# Refining a minibinder against hypoxanthine phosphoribosyltransferase

The target, a hypoxanthine phosphoribosyltransferase from the Terrabacteria group: MNINDNIEKVLISEEELKKRIKELSLEISKDYEDKNPVMLCLLKGSVSYYAHLCENMYIPLEYEFLRASSYHGATSTGEVKLISLPTISLENRHVIVVEDIIDTGLTLKAIKEILMKMNPASLKITTLLDKPSRRLEGVDIVPEYVGFVIPNEFVVGFGLDYDEQYRNIPYIGILKKEVYQK

The starting binder, with 64 residues and three helices: DDEYLEELEYMLDQLEIAIEAGNELATVITALYIAFYVEYYLKHGNVDDFFGDHERNRFRRFFQ

Folding the sequences together gives this model.
């Protein structure tokens, strides 16, 4: 099975992604030149953007990761699912949260509120993709570094998934409707 | 509206689970979703377009 057969259209090519990520990496490196930022990857979707962004940054930086998950009820699984948290203190650190896509902004709003309680020196957001048309009224998330503003389409690839699939596609593609509409 | 009430009850159950587990991140995420979901319903009379495609995926996988 070739996973590319389930893609309706290439929205952003591999070449376009690499070019834009390089531009962002240089911009962020200039802004954080003497700050040794903590680059906080929001797992799992941001992995591809994160790796490309950080590899193109010419300043000292540190890798960190965050994965949020809920707990299942005891009657269903009997096991509490742990979350991945940063391994270092974020106090007085310059933190850049790395996201794959923002639409409503609620998940990022929650994460930002939790991280601010750790008293970082600064906290900014970069996202590969932004769907500002989907932002909910009252959500005040404005990412400081945006790869691409995209239309309201169901996209996959470059880390973005549908049901854990398609993350390894090296471009951003629009998923065929028959794959996700059942 | 049955869809609104069913989803709200699910989120309230998940909030209780997060609180009992002492999971601050899950608690805050779930509480914010509930607050905005209720506000959306009160404003629009339905919840048809509340979740964006990727926000729904993140939200659902968050409870897996």
């Amino acid at each position: 099975m070739n996973i590319n057969d389930n893609i309706e259209k290439v929205l952003i090519s591999e070449e376009e992604l690499k070019k834009r990520i390089k531009e962002l990496s240089l911009e962020i490196s200039k802004d954080y030149e003497d700050k040794n930022p903590v680059m906080l990857c929001l797992l799992k979707g941001s992995v591809s953007y994160y790796a490309h962004l950080c590899e193109n940054m010419y300043i000292p930086l540190e890798y960190e990761f965050l994965r949020a998950s809920s707990y299942h009820g005891a009657t269903s699984t009997g096991e509490v699912k742990l979350i991945s948290l940063p391994t270092i203190s974020l106090e007085n650190r310059h933190v850049i949260v790395v996201e794959d896509i923002i639409d409503t902004g609620l998940t990022l709003k929650a994460i930002k509120e939790i991280l601010m309680k750790m008293n970082p020196a600064s906290l900014k957001i970069t996202t590969l993709l932004d769907k500002p048309s989907r932002r909910l009224e009252g959500v005040d998330i404005v990412p400081e570094y945006v790869g691409f503003v995209i239309p309201n389409e169901f996209v996959v690839g470059f880390g973005l998934d549908y049901d854990e699939q398609y993350r390894n596609i090296p471009y951003i593609g629009i998923l065929k409707k028959e794959v996700y509409q059942k | 509206d049955d869809e609104y009430l069913e989803e709200l009850e699910y989120m309230l159950d998940q909030l209780e689970i997060a609180i009992e587990a002492g999971n601050e991140l899950a608690t805050v995420i779930t509480a914010l979703y509930i607050a905005f979901y209720v506000e959306y319903y009160l404003k629009h009379g339905n919840v048809d377009d509340f979740f964006g495609d990727h926000e729904r995926n993140r939200f659902r996988r968050f409870f897996q």

Binder helix 2 lies along the target helix carrying L106, A110 and I114. The following loop meets target R134 and L136, and helix 3 reaches an acidic region around target D100, D103 and D161. The outcomes below are judged from interfaces in computed structures, and nothing is measured.

## Step 1

Changing I to W at position 17, F to W at 50 and F to D at 51 gives a predicted loss. Binder F50 originally rests against target L106 and L136, where tryptophan may be too bulky, but the variant cannot be placed reliably.

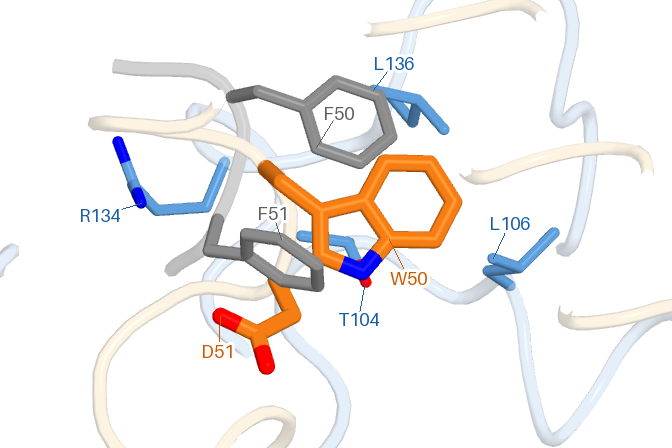
F to W at 50 and F to D at 51 near target L106, R134 and L136, with old side chains gray, new ones orange and target residues blue. Here and below, any dashes link polar atoms that lie close in one sampled model; the description keeps to bonds found in a majority of the models.

## Step 2

With Q to L at position 14, A to P at 26, F to G at 51 and E to Q at 55, the binder is predicted to bind more weakly. Its original E55 hydrogen-bonds to target T104 and T107. The new contacts are uncertain, though proline could disturb helix 2.

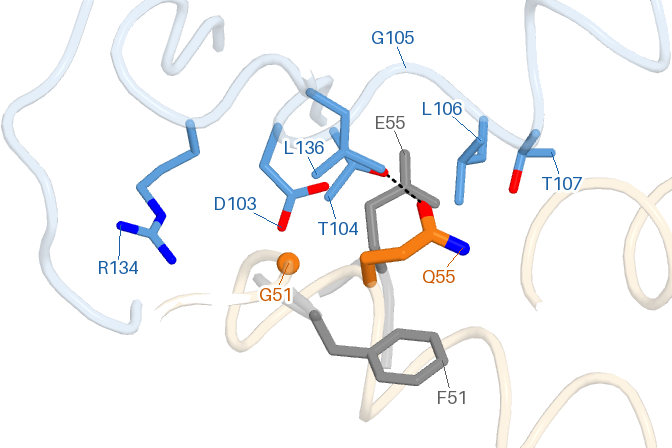
E to Q at 55 and F to G at 51 near target T104 and R134.

## Step 3

L to F at position 32 and F to L at 50 bring a predicted loss. The original residues cover target K109 and A110, and L106 and L136, respectively. No dependable pose emerges, but since both substitutions stay hydrophobic, shape may matter.

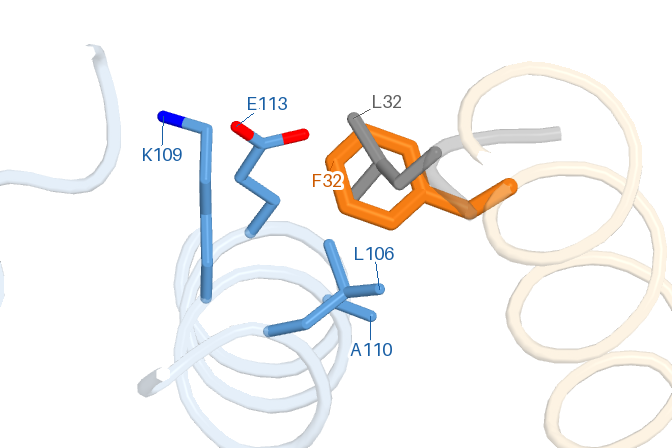
L to F at 32 beside target K109 and A110.

## Step 4

Q to P at position 14, F to L at 36, D to E at 53 and E to S at 55 produce a large predicted loss. Binder F36 spans target L106, K109, G138 and V139. Leucine may cover less, and proline may break helix 1, although the new arrangement is unresolved.

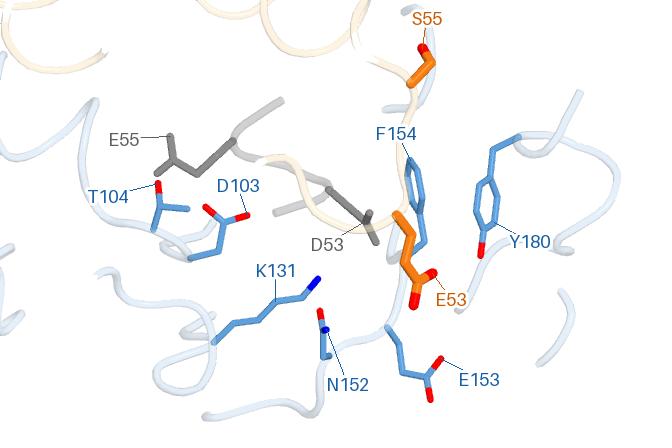
E to S at 55 and D to E at 53, overlaid on the earlier pose near target T104 and F154.

## Step 5

A variant with Y to N at position 33, F to W at 36, F to Q at 62 and Q to Y at 64 is predicted to bind far more weakly. Both helix 2 rings touching target L106 change, but the model is too uncertain to show the consequences. The starting sequence remains the working design.

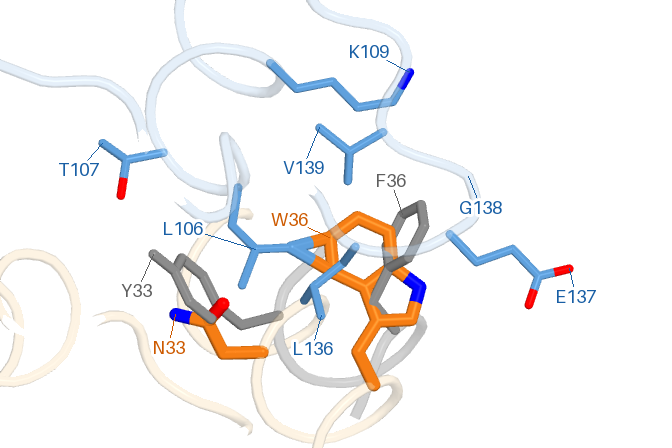
F to W at 36 and Y to N at 33 near target L106 and T107.

## Step 6

G to S at position 52, N to Y at 57 and F to Q at 62 yield a predicted gain and enter the working design. Binder N57 only grazed target D161. Tyrosine lies against target F154, D161 and Y162, hydrogen-bonding to D161 and the D163 backbone. Its ring and hydroxyl suit this aromatic, acidic patch, plausibly outweighing the packing and backbone bonds lost at binder position 62.

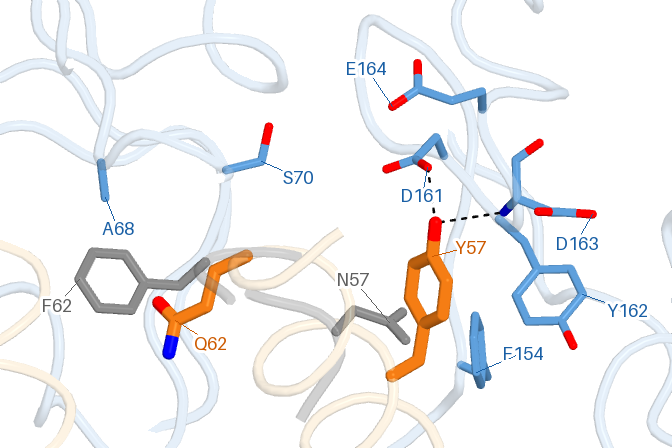
N to Y at 57 and F to Q at 62, with target F154, D161 and S70.

## Step 7

Q to R at position 14, N to D at 23, Y to R at 33 and E to A at 39 give a large predicted loss. Binder D23 gains hydrogen bonds to target S69, but binder R58 loses its salt bridge to target D100. Placing charged arginine against hydrophobic target L106 may also be costly.

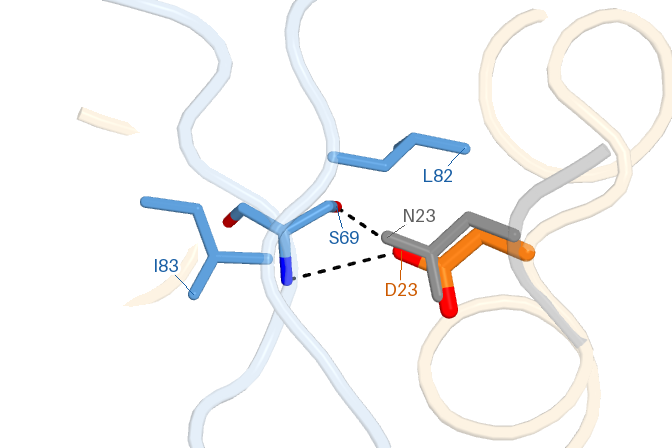
N to D at 23 beside target S69 and L82.

## Step 8

After L to Y at position 32, F to L at 36 and K to R at 43, the binder is predicted to bind much more weakly. Position 43 keeps its salt bridge, and tyrosine adds a hydrogen bond to target E113. Leucine, however, no longer reaches target K109, G138 or V139, a plausible source of the loss.

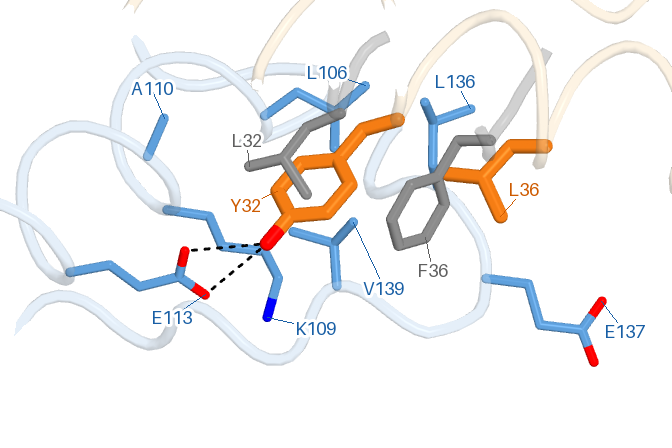
F to L at 36 and L to Y at 32 near target K109, E113 and V139.

## Step 9

Y to F at position 33 and H to Q at 54 bring a predicted gain, and both are kept. Phenylalanine gives up a hydrogen bond to target T104 but still covers L106. Glutamine preserves hydrogen bonds to target K131 and the V155 backbone. The benefit may be indirect, since binder S52 now engages target D103 and R134.

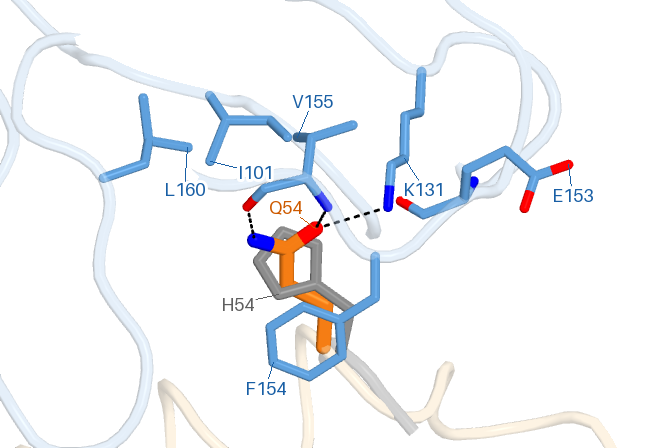
H to Q at 54 among target K131, F154 and V155.

## Step 10

A to R at position 26, Y to H at 40 and Q to S at 54 give a predicted loss. Serine still bonds to target K131 but seems too short to reach the V155 backbone. Binder S52 also loses its bond to target D103.

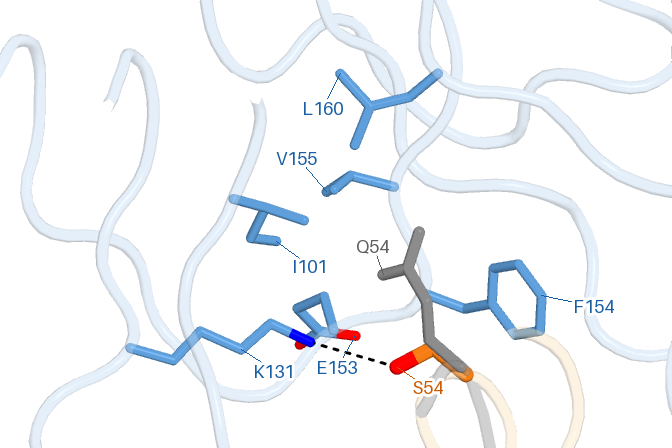
Q to S at 54 among target K131, F154 and V155.

## Step 11

With Q to K at position 14, L to T at 32, E to A at 39 and D to G at 49, the binder is predicted to bind more tightly and becomes the working design. Position 32 shifts from target K109 and A110 to L106, while glycine retains the backbone bond to target R134. These contacts do not clearly explain the gain; reduced negative charge may help near an acidic site.

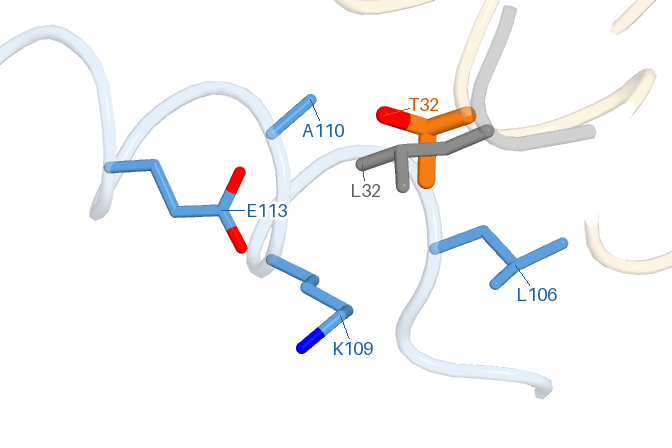
L to T at 32 near target L106, K109 and A110.

## Step 12

F to Q at position 50 and R to K at 61 cause a large predicted loss. Lysine keeps the salt bridge to target D161 and adds one to E164. Polar glutamine loses the packing against target L106 and L136, making it the likelier cause.

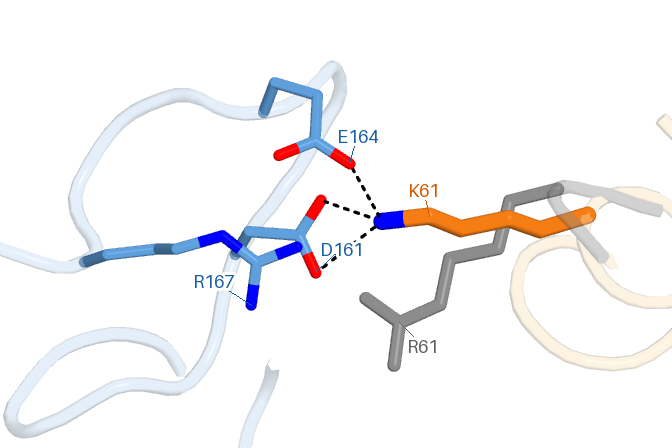
R to K at 61 near target D161, E164 and R167.

## Step 13

Combining L to Y at position 25, F to M at 36, E to D at 55 and R to L at 61 gives a large predicted loss. Methionine retains only target L106 from the ring's broad footprint, and leucine cannot form the salt bridge to target D161. Either could contribute.

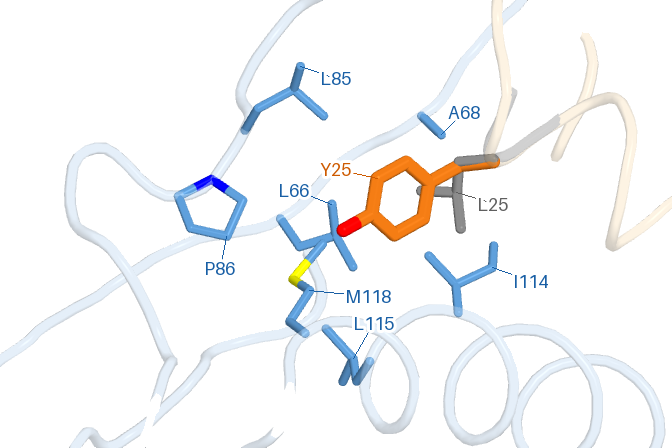
L to Y at 25 among target L66, L85 and I114.

## Step 14

Y to F at position 4, I to A at 17 and T to I at 30 yield a predicted gain and join the working design. None touches the target consistently, before or after. Binder I29 gains contact with target T107, so the helices may settle differently, but the cause is unclear.

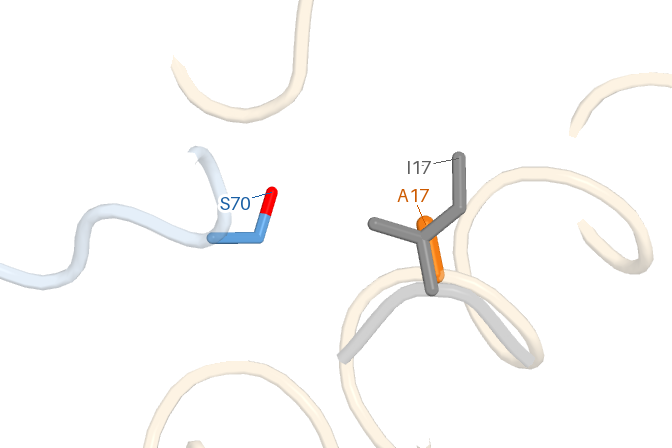
I to A at 17, with target S70.

## Step 15

With A to M at position 26, F to E at 50, S to D at 52 and E to T at 55, the binder is predicted to bind far more weakly. Its placement is unreliable. In the earlier pose, the new carboxylates would face hydrophobic target L106 and L136 and acidic D103, both probably unfavorable settings.

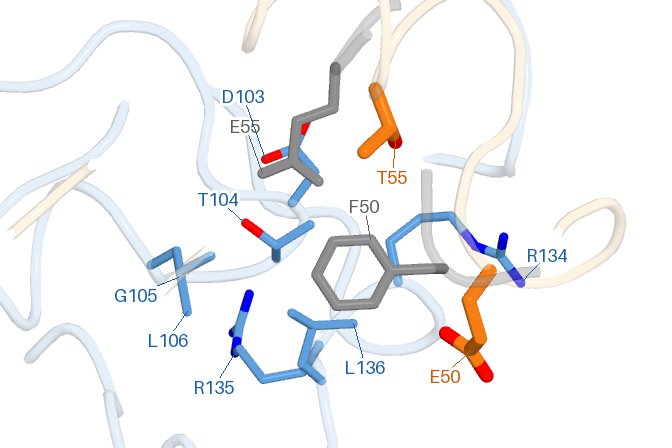
E to T at 55 and F to E at 50 near target D103, L106 and L136.

## What the target favors

The best design comes from step 14. It has a confidently modelled interface and is predicted to bind far more tightly than the start: DDEFLEELEYMLDKLEAAIEAGNELATVIIATFIAFYVAYYLKHGNVDGFFSDQERYRFRRQFQ

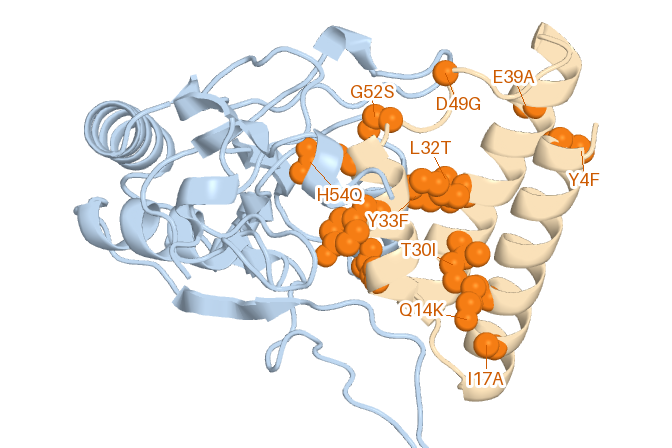
The final complex, with the target pale blue, the binder pale orange and substituted side chains as orange spheres.

Because substitutions always come in groups, preferences at single positions are inferences. The predictions favor phenylalanines at binder positions 33, 36 and 50 around target L106, with aliphatic residues at binder 25, 28 and 29 covering the patch around target A110 and I114.

In the polar region, they favor binder S52 bonding to target D103, binder Q54 reaching the target V155 backbone, and binder Y57 pairing ring contact with hydrogen bonds near target F154 and D161. Binder R58 and R61 supply positive charge, meeting target D100 and D163 in the final model.

The predictions argue against replacing binder F36 or F50, placing asparagine or arginine at 33, or putting proline in a helix. They also favor keeping binder E55, which bonds to target T104: despite the like charge of target D103 nearby, every variant that replaces it shows a predicted loss.